# Fitting a minibinder to a DUF1971 protein

How does a small protein hold on to a surface that is part exposed backbone, part oily patch and part charged loop? This site on a DUF1971 domain-containing protein poses that problem: backbone needs aligned hydrogen bonds, nonpolar groups need a matching shape, and charges need water or a partner.

The target sequence: MNKFLSRMEKDLVCYKKMPLWSGRVPDGFKCKHNTKVGTWAKLEIYKGSLDFAFLTDKGEITEQFTFTKENQPPFIEPQKWHKIVSCSDDIECQLSFYHKEKAEPQQ

The starting minibinder, 86 residues long: QKLYKFSEKEREKFLRERGINFSPEALKAYYKSLSKEQKILFKRKIKGYKKIKKGEEITKKELEALDYFGPIGLSEEAIKELEKEL

All structures and binding outcomes here are computed, and none is measured.

The binder's short strand, Ile20 to Phe22, runs alongside target His33 and Asn34. Its first helix approaches target Tyr15, its second lies along target Pro26 to Cys31, and a later loop reaches target Lys16, Met18 and Phe97. Each step makes swaps in the best design so far, the incumbent, and is compared with it.

## The strand and its flanking helices

What do E17Y/A26L, in the first and second helices, do? Predicted binding is much weaker. In the incumbent, Glu17 rests against target Tyr15 and Ala26 against target Gly28 and Cys31. The variant has no reliable placement on the target. Leucine may crowd a space sized for a methyl group, though the tyrosine could also be responsible.

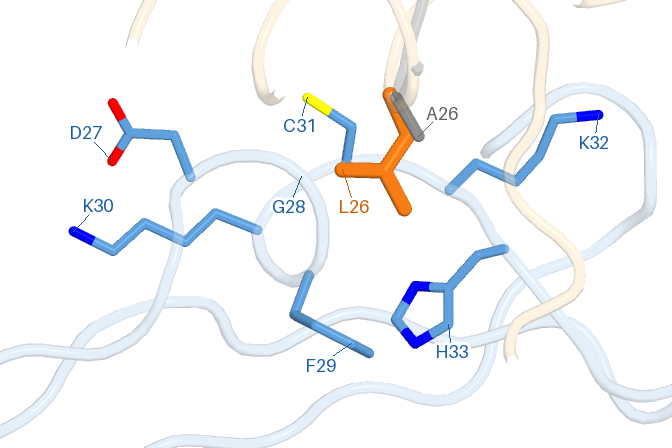
A26L is overlaid on the earlier pose near target Gly28 and Cys31, with the old side chain gray, the new one orange and target residues blue. Dashes in these pictures mark polar contacts in a single prediction; the text counts only contacts that most of the models share.

How does the strand take I20T/F22Y? The design is far less likely to bind, by the model. Binder Ile20 normally meets target Phe29 and Phe97, while Phe22 fits against target Gly28, Phe29 and His33. Both swaps bring a hydroxyl to a largely nonpolar patch, where burying it could be costly, but the new pose is too uncertain to check.

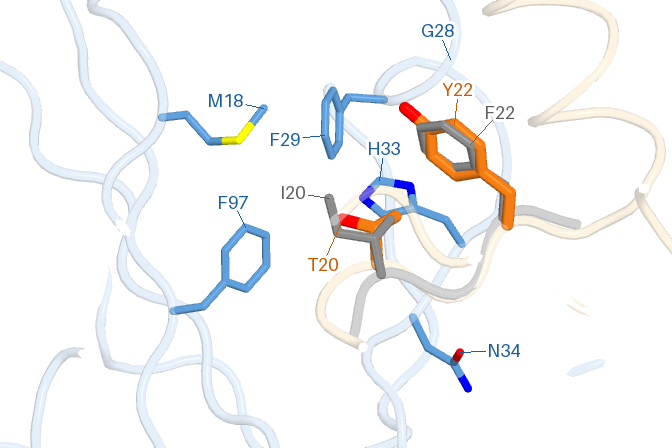
I20T/F22Y are shown with target Met18, Phe29, His33 and Phe97.

What about R16K/R18A, where the first helix ends? Predicted binding is reduced. Binder Arg16 gives up its hydrogen bond to target His99, and position 18 its backbone bond to target Lys36. Binder Ser23 also loses its backbone pairing with target Lys32. Gains elsewhere, including a salt bridge from binder Asp67 to target Lys16, apparently fail to compensate.

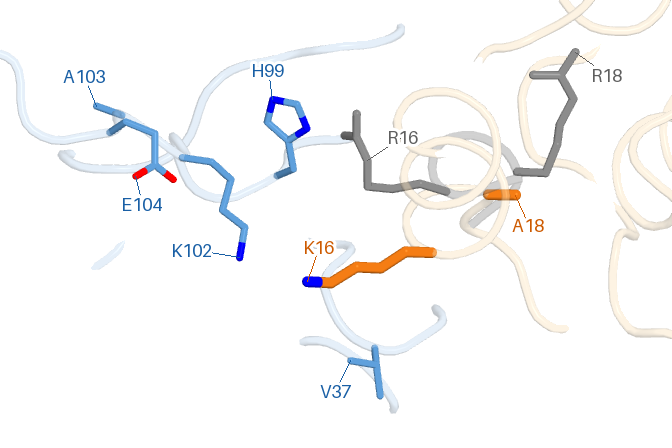
R16K/R18A appear near target Val37, His99 and Glu104.

Does N21Y/A29V, in the strand and second helix, change things? It is expected to hurt badly. Binder Asn21 pairs backbones with target Asn34 and adds a side-chain hydrogen bond, while Ala29 sits against target Asp27. Both replacements are bulkier and may fit poorly, although there is no dependable pose to show how.

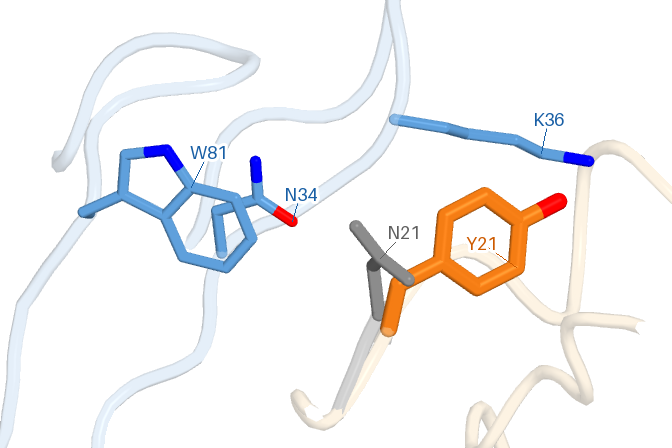
N21Y is drawn beside target Asn34, Lys36 and Trp81.

What happens when the aromatics change through F22W/Y30L? Predicted binding falls sharply. Trp22 keeps phenylalanine's target neighbours, Gly28, Phe29 and His33, whereas Leu30 only grazes the target Pro26 that tyrosine leans on. Aromatic rings stack well against proline, so that loss may matter, but the larger tryptophan could also strain the fit.

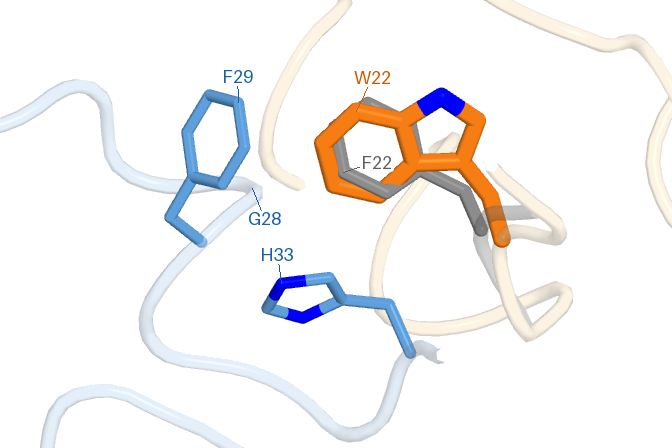
F22W is shown among target Gly28, Phe29 and His33.

And N21K/Y30I? By the model, binding is much less likely, and no trustworthy pose emerges. Lysine lacks the short amide that bonds to target Asn34, and isoleucine lacks the flat ring that covers target Pro26. Either loss could explain the result.

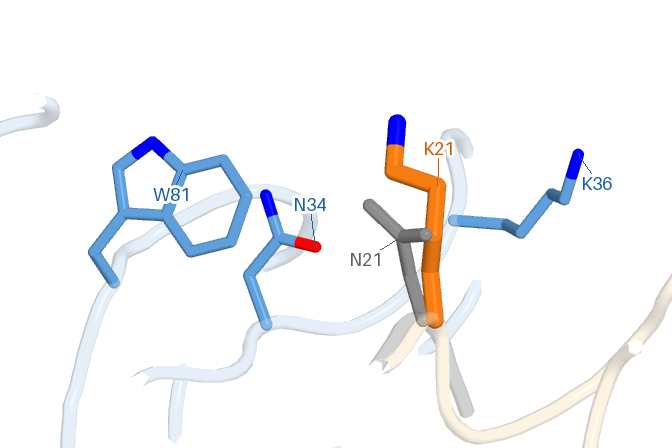
N21K appears with target Asn34, Lys36 and Trp81.

## The loops, the strand and the second helix

What comes of R18T/S23R, on either side of the strand? Predicted binding is essentially unchanged, so the starting design remains the incumbent. Thr18 keeps the backbone hydrogen bond to target Lys36, which needs no arginine. Arg23 trades serine's bonds to target Lys32 for contact with target Trp81, perhaps an even exchange.

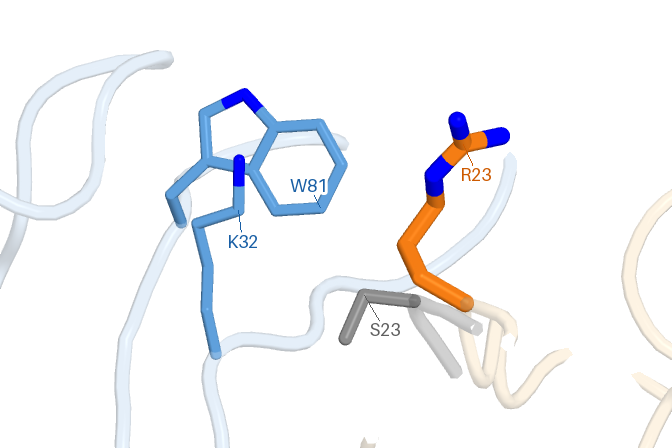
S23R is drawn with target Lys32 and Trp81.

How does the design fare with S33D/P71A, in the second helix and the later loop? Predicted binding is improved, and this becomes the incumbent. Ser33 simply touches target Asp27; Asp33 also bonds to that residue's backbone and forms a salt bridge with target Arg24. These gains plausibly outweigh the like charge of Asp27, though Ala71 may contribute too. It keeps proline's contacts with target Lys16 and Phe97 but leaves Met18. Binder Glu17 loses target Tyr15, and Arg18 its backbone bond to target Lys36.

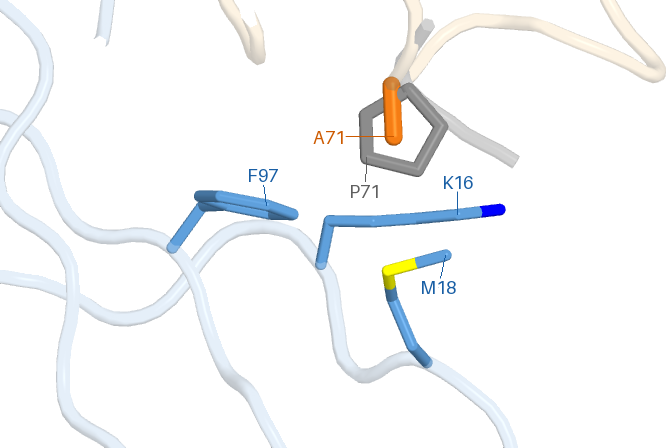
P71A is shown beside target Lys16, Met18 and Phe97.

What does N21V/S23D do in and just after the strand? It leaves predicted binding far weaker. Val21 preserves backbone pairing with target Asn34 but cannot make asparagine's side-chain bond. Asp23 gains a salt bridge to target Lys32 while losing serine's bonds to that backbone. An exposed charge pair may be poor payment for well-aligned hydrogen bonds.

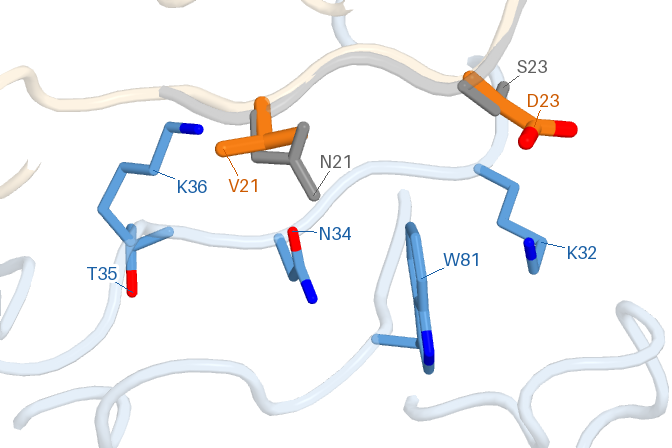
N21V/S23D appear along target Lys32, Asn34, Thr35 and Lys36.

Where does F22R/D33N lead? To a design much less likely to bind, by the model, with no settled pose. Arginine puts a charge where the binder's ring meets target Phe29, and neutral asparagine cannot keep the salt bridge to target Arg24. Both are plausible costs.

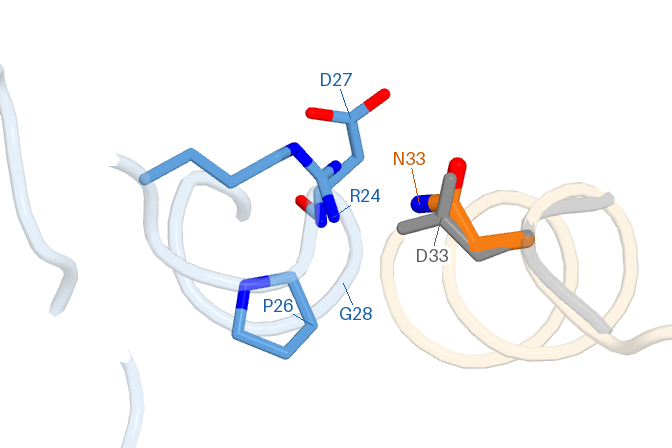
D33N is overlaid on the earlier pose near target Arg24 and Asp27.

## The turn before the strand and the binder's body

What follows from R11K/G19A, in the first helix and the turn after it? Predicted binding is stronger, and both swaps carry forward. Ala19 retains glycine's backbone pairing with target Lys36. It loses backbone bonds to target Tyr15 and Thr39 but now nestles against Thr39, and binder Glu17 regains Tyr15. Position 11 has no lasting target contact either way, making the added methyl the likelier cause, though it is not tested alone.

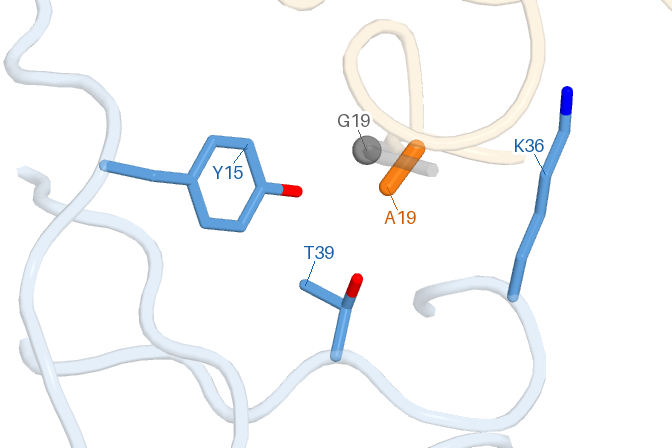
G19A is drawn with target Tyr15, Lys36 and Thr39.

Do I58V/I79L, in a loop and the fifth helix, matter? They are expected to help, and the incumbent takes on both. Neither position consistently touches the target before or after, so the contacts do not explain the gain.

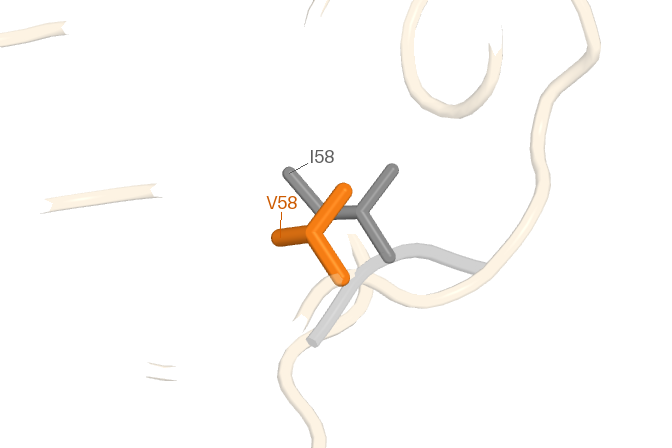
I58V is shown with no target residue close enough to draw.

What is the effect of A19S/F22V? Predicted binding drops steeply, and the binder's position becomes uncertain. Serine adds polarity where alanine meets target Thr39. Valine is probably too short to replace the ring against target Gly28, Phe29 and His33, though the effects cannot be separated.

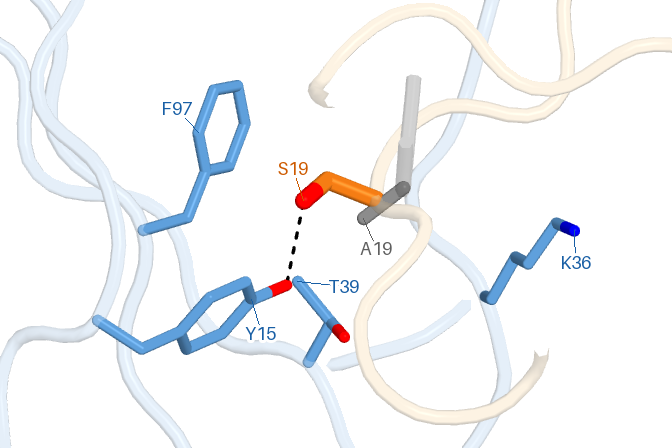
A19S appears near target Tyr15, Lys36, Thr39 and Phe97.

## Along the target's short helix and around the rim

How about F22N/A29S? This pair is expected to hurt greatly, and it yields no reliable complex. Both swaps make nonpolar side chains polar, Phe22 beside target Phe29 and Ala29 beside target Asp27. The new groups may have to shed water without finding partners in return.

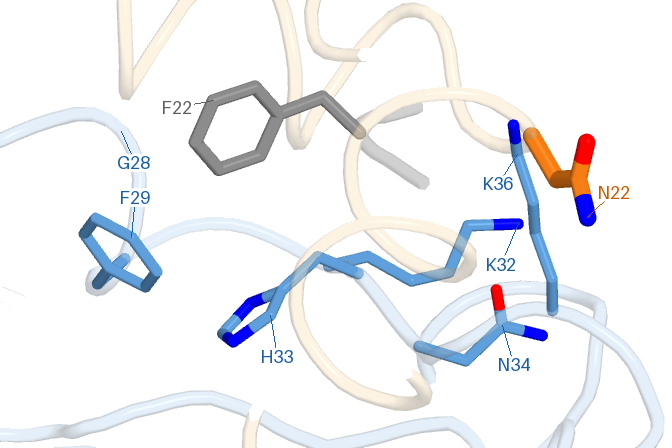
F22N is overlaid on the earlier pose beside target Gly28, Phe29 and His33.

What does A19N/Y30G bring? Much weaker predicted binding. Asn19 keeps the backbone pairing and adds hydrogen bonds to target Tyr15 and Thr39, but Gly30 abandons target Pro26 and only skims Asp27 and Gly28. Binder Ile20 also loses target Met18. Removing the ring, and putting flexible glycine in a helix, may outweigh the new bonds.

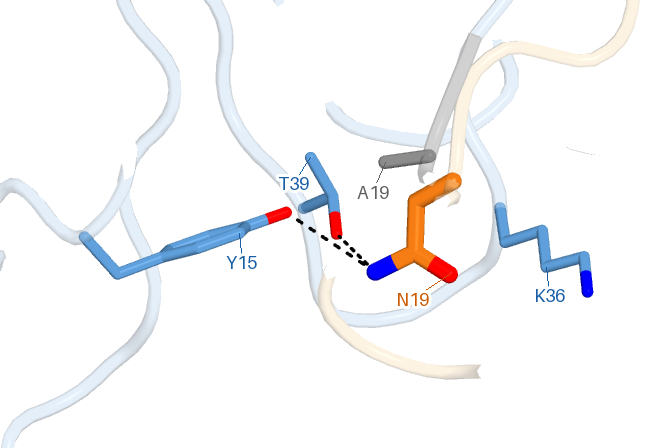
A19N is shown with target Tyr15, Lys36 and Thr39.

What if both helices are trimmed with L15A/A29G? The model makes binding far less likely. Ala15 keeps leucine's backbone bond to target Lys36, while Gly29 merely brushes the target Asp27 that alanine rests on. Binder Ala19 shifts from target Thr39 to Phe97, and binder Glu17 and Ala71 lose target Tyr15 and Phe97, respectively. Such scattered changes suggest that the trimmed side chains help seat the binder.

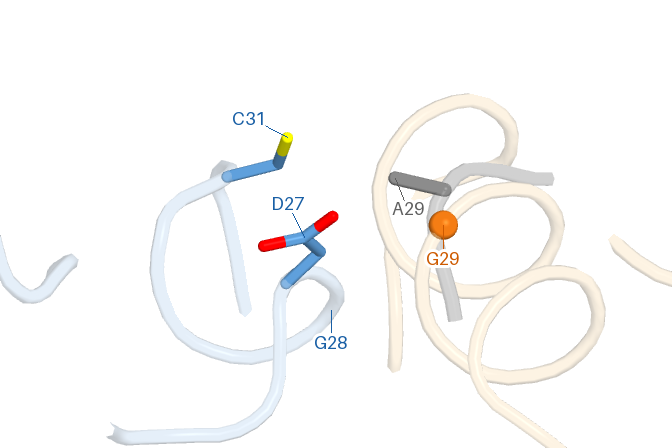
A29G is drawn beside target Asp27, Gly28 and Cys31.

How do Y49N/G70P, in the third helix and the later loop, compare? Predicted binding stays about level, and the incumbent is kept. Asn49 loses tyrosine's faint contact with target Lys36. Pro70 extends glycine's light touch on target Lys16 to Met18 and Pro19. These contacts seem too marginal to matter much.

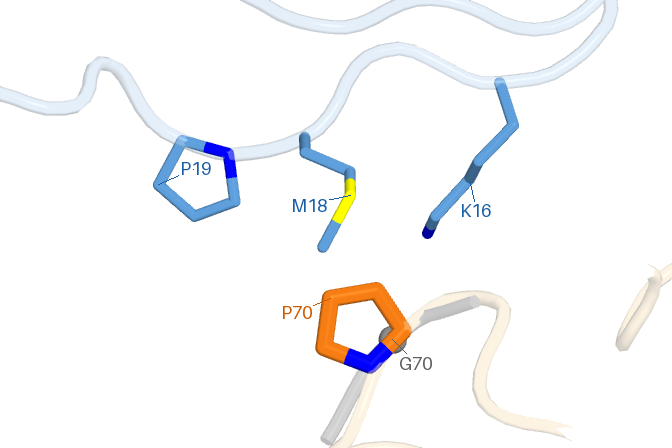
G70P appears near target Lys16, Met18 and Pro19.

And what of F22N/A29D? Predicted binding is greatly reduced, with no convincing pose. The binder again loses its ring against target Gly28, Phe29 and His33, and Asp29 would put a negative charge where alanine meets target Asp27. Repulsion may add to the damage, but F22N also fares very poorly alongside a neutral serine.

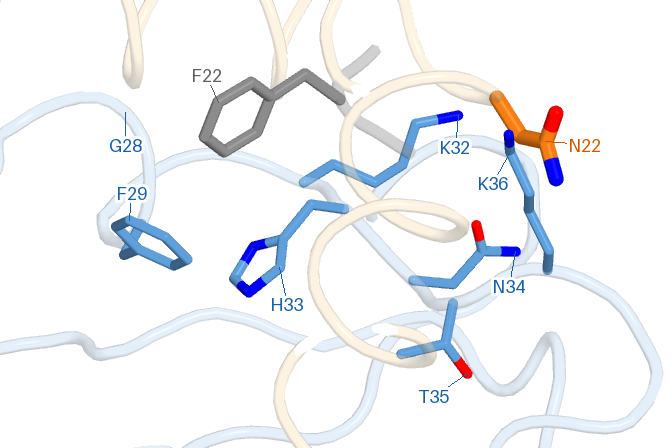
F22N is laid onto the earlier pose near target Phe29, His33 and Asn34.

## What this target wants

The best design is the incumbent reached with I58V/I79L. It carries R11K/G19A/S33D/I58V/P71A/I79L, and its predicted binding is far stronger than the starting design's.

Its sequence: QKLYKFSEKEKEKFLRERAINFSPEALKAYYKDLSKEQKILFKRKIKGYKKIKKGEEVTKKELEALDYFGAIGLSEEALKELEKEL

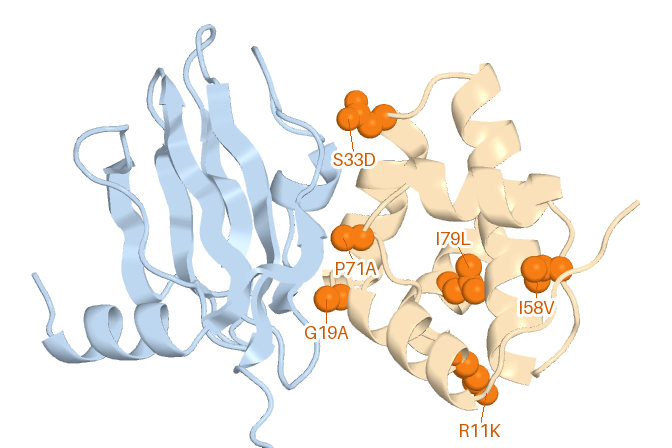
The whole final complex shows the target in pale blue, the binder in pale orange and the side chains that differ from the start as orange spheres.

The predictions favor a binder whose backbone at positions 19, 21 and 23 pairs with target Lys36, Asn34 and Lys32. Along that stretch they favor a small alanine at 19, a nonpolar isoleucine at 20 against target Met18, Phe29 and Phe97, a hydrogen-bonding asparagine at 21, and phenylalanine at 22. Serine suits position 23, although arginine is tolerated alongside Thr18.

In the binder's second helix, they favor alanines at 26 and 29, tyrosine at 30 against target Pro26, and aspartate at 33 within reach of target Arg24. Alanine is enough at 71 to meet target Lys16 and Phe97.

Because the swaps come in pairs, each preference is an inference. The predictions argue against replacing binder Asn21, Phe22 or Tyr30, against bulk or polarity at Ala29, and against glycine in the second helix. New polar contacts accompany better predicted binding here only when the strand's hydrogen bonds and the aromatic packing stay in place.